Nanobody substitutions against NrdH-redoxin from Micromonospora

A phenylalanine on a loop of the target, NrdH-redoxin from Micromonospora, is the landmark of this site, and several nanobody side chains gather around it. Beside it lies a leucine-rich surface formed by a helix and a strand, with a glutamate at the far end. All structures and binding effects described here are computed, and none has been measured.

Target sequence: MITKLFTFGYGQTCPFTGRKLDDHYATITAATEAECTALMVNLFGAGWAFPYDTPEAAGVDRFGLTEHLRLTVGPAADASREAP

Starting nanobody: QVQLQESGGGLVQPGGSLRLSCTASESTSRIYLMGWYRQISGKERELVARILLQEGMTDYSDSVKGRFTITRDNTKNTVYLQMNSLKRGDTAVYYCNANELGAGSVQDIWGQGTQVTVSS

The two are predicted to dock like this:
């Protein structure tokens, strides 16, 4: 399982809440980095600013960032049953 | 293959209420978002409401805010759409949707659709 932190782009708003996300980040956990990115793009589009491996790298404490979303999607139970 | 089973549509008078249900055929942590879309005759399918299953965040179209409520019961793999204060303009086929994380991509899963008709 891989955990990534995604900061949001300047002026970006949450499609779910309407909240401005300037000082926020999302924490996404999935089997691969590609899956983390796919979830982020599906939920928020491609407008996020940058992915990071750790809270320290993202500057969570340095910049006082607030976690907007924490999402975990487990590994596939049977990859042969995934849709094409 | 995950399938969505919808219920609860029908005929109702203006001002009335209906409750739609949608159940995913199997429990899976790979479905993270569920919701409802509708197709008004002659128009494109449009979002009605959706909910993030883990966090419970909701997104409503402006046309239904304050009248419709989406909720989830994760123990039953089910989402509900409570539709109150129904108007003739809400007449449509309502489709349940789920987003499933596949191998490297997100896939849409659609229900068969259920007719909601608001008429006196």
């Amino acid at each position: 399982m891989i955990t990534k932190l995604f900061t949001f782009g300047y002026g970006q708003t949450c499609p779910f809440t309407g909240r401005k996300l300037d000082d926020h980040y999302a924490t996404i956990t999935a089997a691969t980095e590609a899956e983390c990115t796919a979830l982020m793009v599906n939920l928020f589009g491609a407008g996020w600013a940058f992915p990071y491996d750790t809270p320290e790298a993202a500057g969570v404490d340095r910049f006082g960032l607030t976690e907007h979303l924490r999402l975990t999607v487990g590994p596939a139970a049977d990859a042969s049953r995934e849709a094409p | 293959q995950v399938q969505l089973q919808e219920s609860g549509g029908g005929l109702v008078q203006p001002g009335g209420s209906l409750r739609l249900s949608c159940t995913a055929s199997e429990s899976t942590s790979r479905i993270y978002l569920m919701g409802w879309y509708r197709q008004i005759s002659g128009k494109e399918r449009e979002l009605v409401a959706r909910i993030l299953l883990q966090e419970g965040m909701t997104d409503y179209s402006d046309s239904v805010k304050g009248r419709f409520t989406i909720t989830r019961d994760n123990t039953k793999n089910t989402v509900y759409l409570q539709m109150n204060s129904l108007k003739r303009g809400d007449t449509a086929v309502y489709y349940c949707n789920a987003n499933e994380l596949g191998a490297g991509s997100v896939q849409d899963i659609w229900g068969q659709g259920t007719q909601v008709t608001v008429s006196s």

Numbering runs sequentially along each chain and follows no antibody scheme. That phenylalanine is target F16, and the starting binder surrounds it with L33 of CDR1 and R50, L52, M57 and D59 of CDR2. The rest of CDR2 meets the target strand around L69 and L71, while CDR1 and CDR3 cover the helix from E35 to L43 and nearby V73. Each step makes substitutions in the template, meaning the best binder so far, and is judged against it.

The first step is L101K in CDR3, where the leucine packs against target E35, L39 and V73. Honestly, the mutant looks like a large step backward in predicted binding. No reliable bound arrangement emerges, so there are no new contacts to read. Although E35 is close, a lysine would probably have to bury its charge beside L39 and V73.

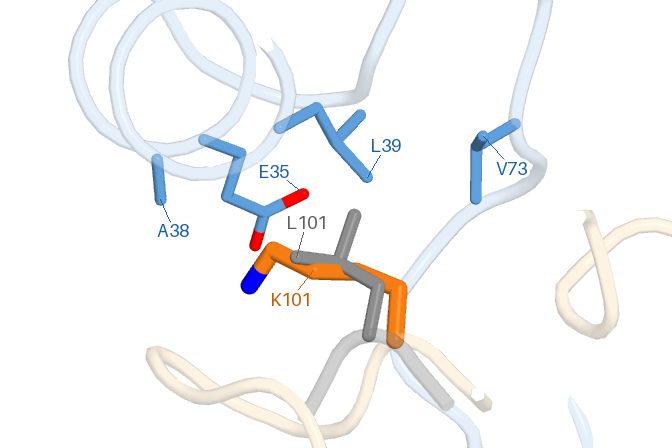
L101K beside target E35, L39 and V73, with the old side chain in gray, the new one in orange and target residues in blue. The close-ups each come from a single predicted structure, whose polar contacts are dashed; the discussion ignores those that don't recur across predictions.

R30G removes a CDR1 arginine that forms a salt bridge with target E35, packs on V73, P75 and A76, and hydrogen-bonds to the G74 backbone. The predicted annotation is affinity-neutral, and the template stays. Glycine only grazes V73 and G74, but the binder's backbone forms new hydrogen bonds, from S29 to target G74 and from A103 and G104 to target E35. These may make up for the arginine.

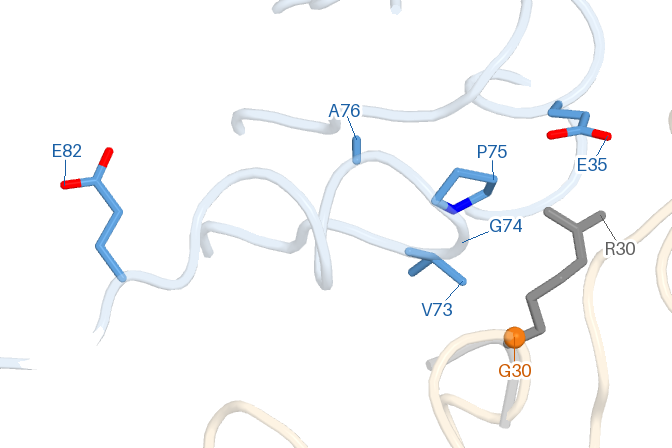
R30G with target E35, V73, G74, P75 and A76.

R30H/R50L replaces the same arginine along with one in CDR2 that packs on target F16. The computed outcome is a less stable complex. H30 makes only glancing contact with V73, G74 and P75, while L50 still meets F16. Since the binder tolerates glycine at 30, suspicion falls on R50L, but this pair cannot separate the two effects.

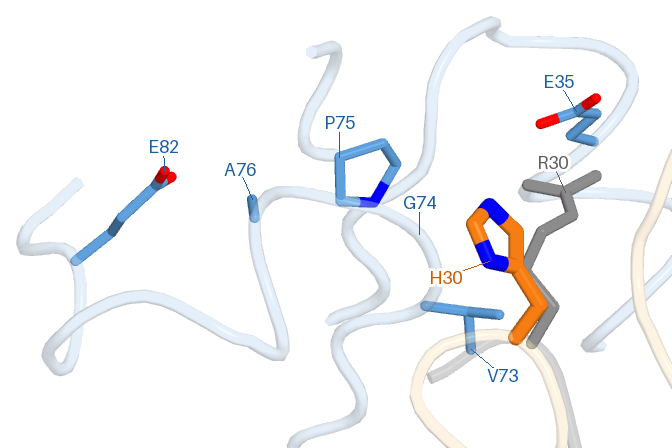
R30H with target E35 and the stretch from V73 to A76.

Y32R/D59R changes both CDR1 and CDR2. Binder Y32 lies against target L39, N42, L43, L71 and V73 and hydrogen-bonds to N42, while D59 touches F16. The pair seems to diminish predicted affinity severely. The model finds no convincing placement for the binder. A charge among the leucines around position 32 is a plausible cause, though R59 may contribute.

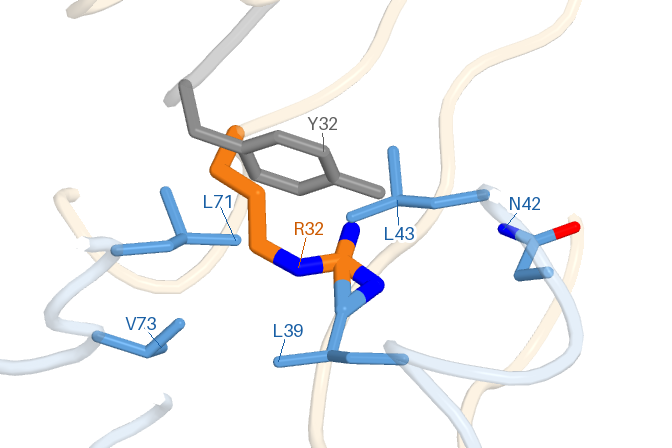
Y32R with target L39, N42, L43, L71 and V73.

E55S/L101R alters the leucine facing target E35, L39 and V73, together with a CDR2 glutamate that packs on L69 and hydrogen-bonds to the R70 backbone. This mutant looks far worse in the prediction. S55 hardly reaches L69. R101 keeps the leucine's neighbors, but binder R30 loses its links to E35, V73 and G74. The new arginine may compete with the existing one, although the serine could share the blame.

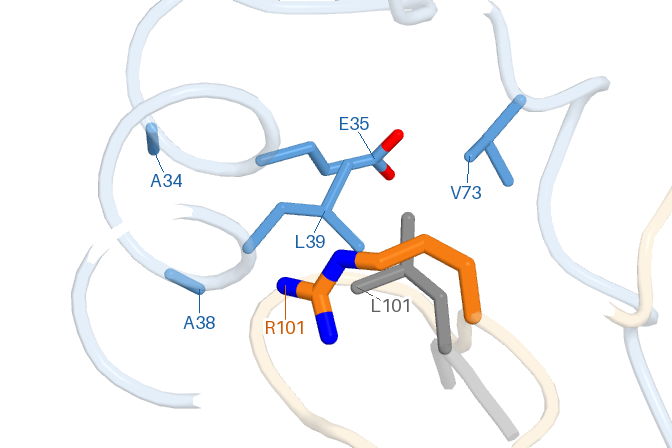
L101R with target E35, A38, L39 and V73.

L101F offers an aromatic ring to the same patch of target E35, L39 and V73. Its predicted annotation is affinity-reducing. The ring keeps those contacts and adds A38, and the binder gains a little packing elsewhere. The contacts do not explain the loss; perhaps a flat ring fits this space less well than a branched chain.

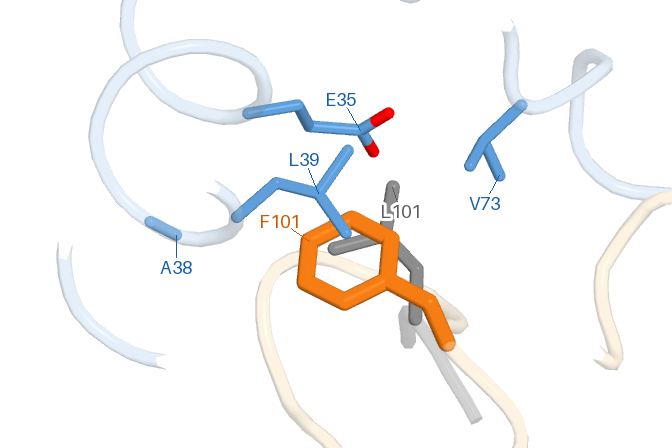
L101F with target E35, A38, L39 and V73.

L52I changes the branching of a CDR2 side chain that sits against target F16 and L43. In the model it stabilizes the complex, and it becomes the template. Isoleucine keeps both partners and reaches L69, while binder L33 now packs on target L43 and binder M57 on target T17. Branching closer to the backbone seems to help this nonpolar cluster settle together.

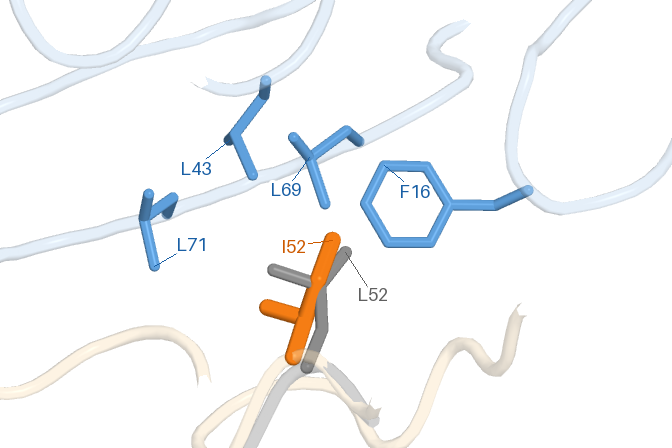
L52I with target F16, L43, L69 and L71.

D59I puts a hydrophobic side chain in place of the aspartate beside target F16. It seems to diminish predicted affinity. I59 touches both P15 and F16, but binder R50 loses its contact with F16. The aspartate may help hold that arginine in position, a job isoleucine cannot do.

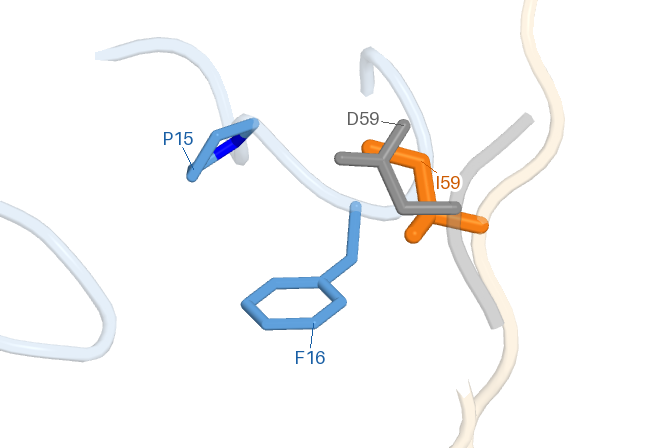
D59I with target P15 and F16.

Y32F removes the hydroxyl from the ring that packs on target L39, N42, L43, L71 and V73, and whose residue hydrogen-bonds to N42. Honestly, the mutant looks like an improvement in predicted binding, and it is carried forward. The hydrogen bond and the V73 contact go, while the other packing remains. In such nonpolar surroundings, the hydroxyl probably costs more to strip of water than its bond repays.

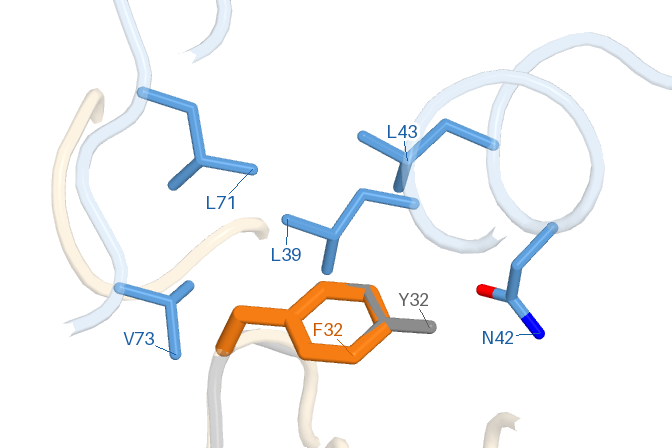
Y32F with target L39, N42, L43, L71 and V73.

In E55I/A103S, the glutamate being replaced packs on target L69 and R70 and bonds to the R70 backbone, while the CDR3 alanine has no steady partner. The pair is predicted to be affinity-enhancing, and both substitutions enter the template. I55 packs on L69 and L71, binder I52 also meets L71, and S103 merely brushes E35. Covering the strand's leucines with a nonpolar side chain is the likelier source of the gain, though this step alone cannot show it.

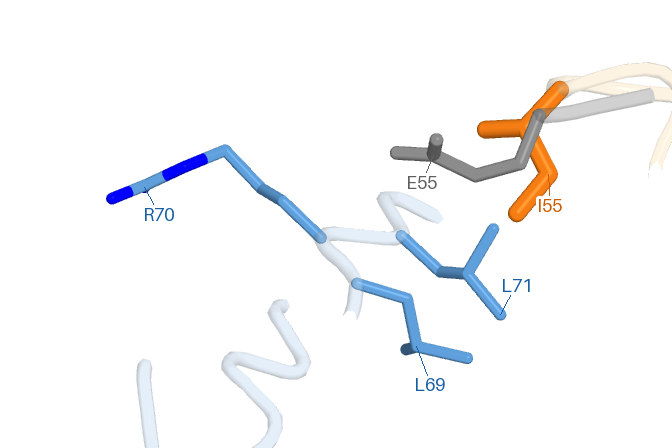
E55I with target L69, R70 and L71.

F32W/T58L enlarges the ring that now rests on target L39, N42 and L43, and replaces a CDR2 threonine that only skims F16. The computed outcome is a strongly destabilized complex. Both new residues keep their predecessors' contacts, but binder L33 leaves target L43 and binder N99 loses its hydrogen bond to target N42. Tryptophan may push its neighbors off the helix, though T58L is not tested separately.

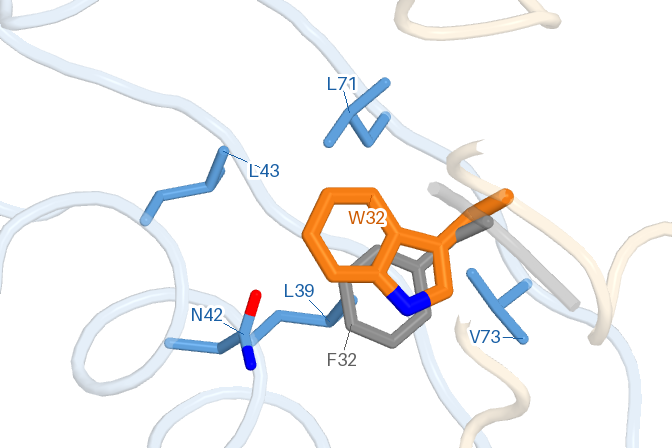
F32W with target L39, N42, L43 and L71.

L101Y returns to the leucine against target E35, L39 and V73. Predicted affinity seems to fall sharply. Tyrosine keeps E35 and V73 but gives up L39, and binder R30 loses both A76 and its bond to the G74 backbone. As with phenylalanine, the ring may be the wrong shape, and the hydroxyl could add to the crowding near R30.

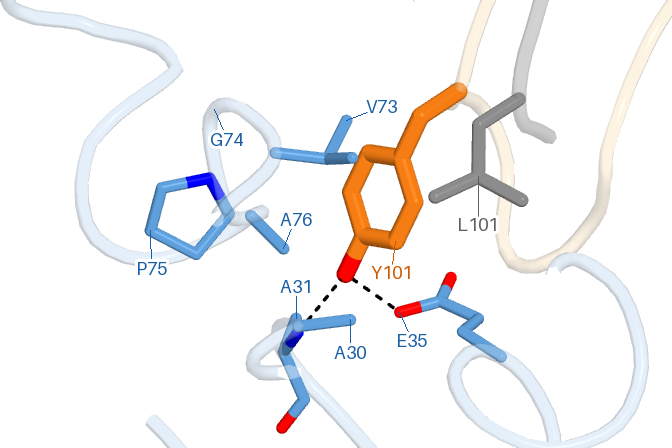
L101Y with target E35 and the stretch from V73 to A76.

S103A reverses an earlier substitution, at a serine that lightly touches target E35. Honestly, the prediction looks like a wash, so the template keeps S103. Alanine makes the same faint contact. This points to E55I as the source of the gain from E55I/A103S.

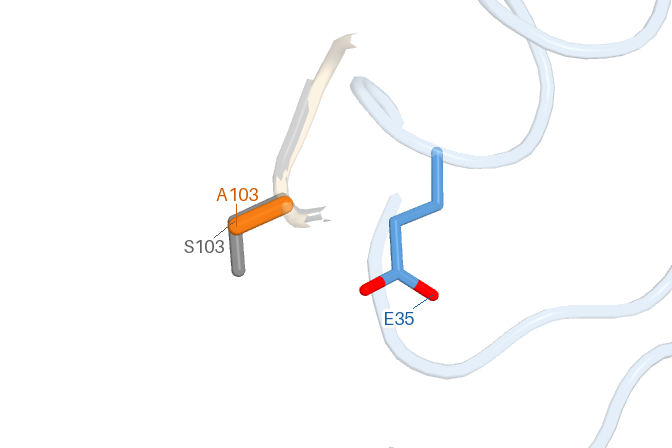
S103A with target E35.

R50Y replaces the arginine packed against target F16 with an aromatic residue. The predicted annotation is strongly affinity-reducing. The tyrosine makes no lasting contact with the target, so the rings do not stack. Arginine's length and flexibility may be what lets it lie against F16, which would also fit the loss seen with R30H/R50L.

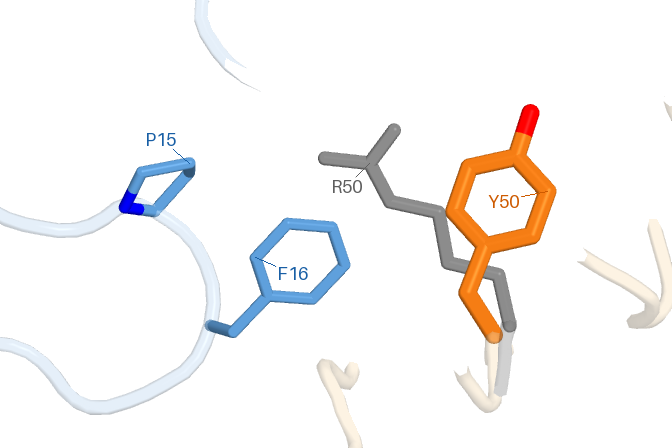
R50Y with target P15 and F16.

N99L/L101G changes the CDR3 asparagine that hydrogen-bonds to target N42 and strips the side chain that packs on E35, L39 and V73. The modelled complex is greatly destabilized. L99 packs on N42 without the bond, G101 scarcely meets E35 and V73, and binder R30 loses E35, G74 and P75. New hydrogen bonds elsewhere do not compensate. A gap at 101 is a likely cause, but N99L may also matter.

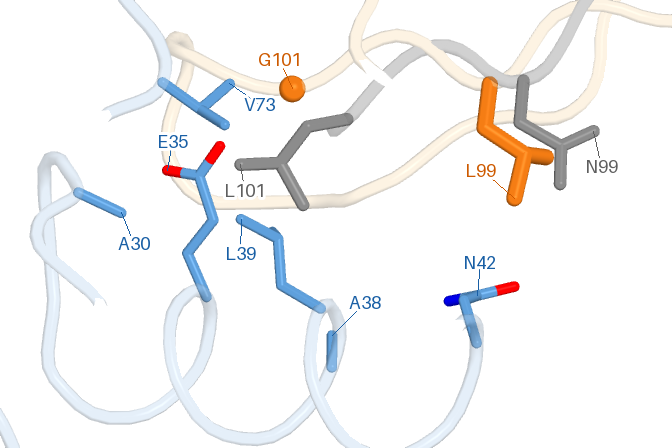
N99L/L101G with target E35, L39, N42 and V73.

G104W adds bulk to a CDR3 glycine in loose contact with target A34, E35 and A38. It seems to leave predicted affinity intact and is not carried forward. The tryptophan packs only on A34. It probably lies at the rim, where there is room for a large group but little to bury it against.

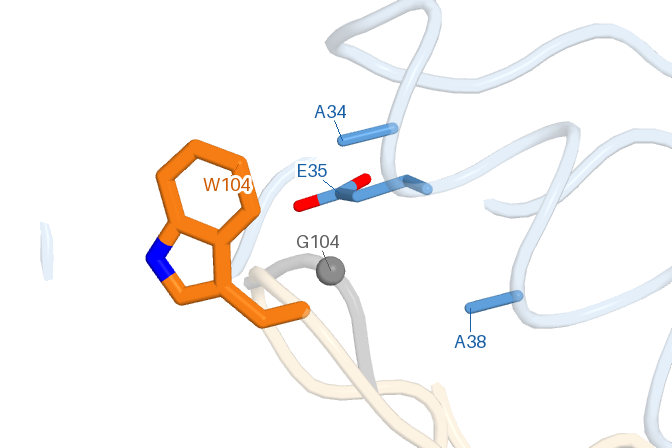
G104W with target A34, E35 and A38.

I52M/D59F replaces the isoleucine among target F16, L43 and L71 and the aspartate beside F16. The mutant looks like a step backward in predicted binding. M52 trades L71 for L69, F59 still touches F16, and binder L33 comes off target L43. Either substitution could be responsible: methionine may organize the cluster less well, and a hydrophobic residue at 59 has already fared poorly.

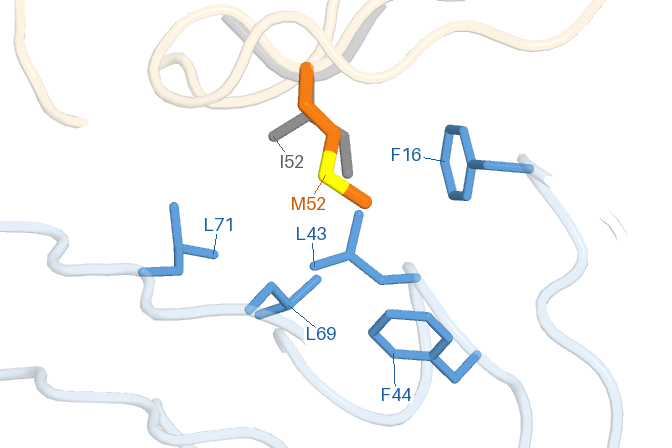
I52M with target F16, L43, L69 and L71.

I52L restores the original leucine at the position touching target F16, L43 and L71. The predicted annotation is affinity-reducing. Leucine holds F16 and L43 but misses L71, and binder L33 again loses target L43. Because the two side chains are isomers, the preference for isoleucine most likely comes from shape.

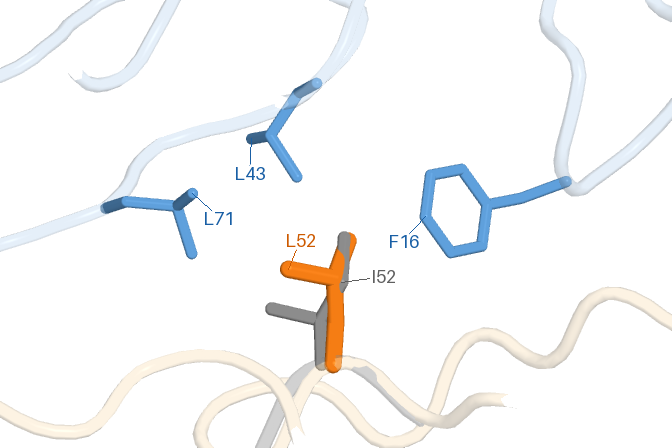
I52L with target F16, L43 and L71.

Q54L/I55L changes adjacent CDR2 residues. Q54 packs on target L71 and hydrogen-bonds to the T72 backbone, and I55 covers L69 and L71. The computed outcome is a less stable complex. Both leucines retain the packing, but the T72 bond disappears, binder I52 leaves target L71, and binder M57 leaves target T17. The lost bond, the altered branching or both may shift the loop.

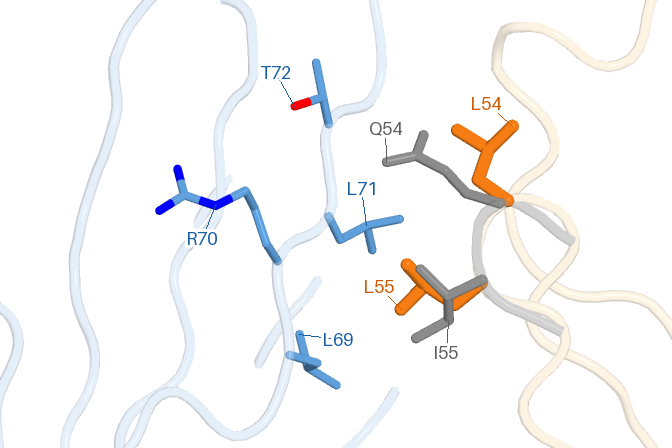
Q54L/I55L with target L69, R70, L71 and T72.

The best design overall is Y32F/L52I/E55I/A103S. It is predicted to bind far better than the starting nanobody, and its interface is modelled with confidence.

Final nanobody: QVQLQESGGGLVQPGGSLRLSCTASESTSRIFLMGWYRQISGKERELVARIILQIGMTDYSDSVKGRFTITRDNTKNTVYLQMNSLKRGDTAVYYCNANELGSGSVQDIWGQGTQVTVSS

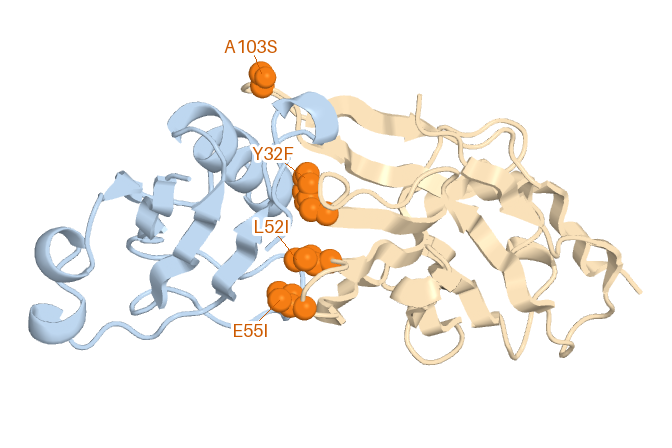
The whole final complex, with the target in pale blue, the binder in pale orange and the side chains that differ from the start as orange spheres.

The predictions favor closely fitted nonpolar side chains over this target's leucines. Binder position 32 does best with phenylalanine against target L39, N42 and L43. Position 52 prefers isoleucine among F16, L43 and L71, and position 55 does best with isoleucine over L69 and L71. Position 101 prefers leucine against E35, L39 and V73 to every replacement tried.

Around that core, the predictions favor keeping the polar residues, with binder R50 and D59 beside target F16. Binder Q54 and N99, which hydrogen-bond to the target's T72 backbone and N42, are also worth retaining, though each is changed only as part of a pair. Binder R30 bridges to target E35 yet can give way to glycine in the starting design, and positions 103 and 104 tolerate the changes tried without gaining from them.

The predictions argue against positive charge at binder positions 32 and 101, against rings at 50 and 101, against hydrophobic replacements at 59, and probably against tryptophan at 32. On this surface, the shape of a side chain and its effect on its neighbors appear to matter more than added bulk or extra contacts.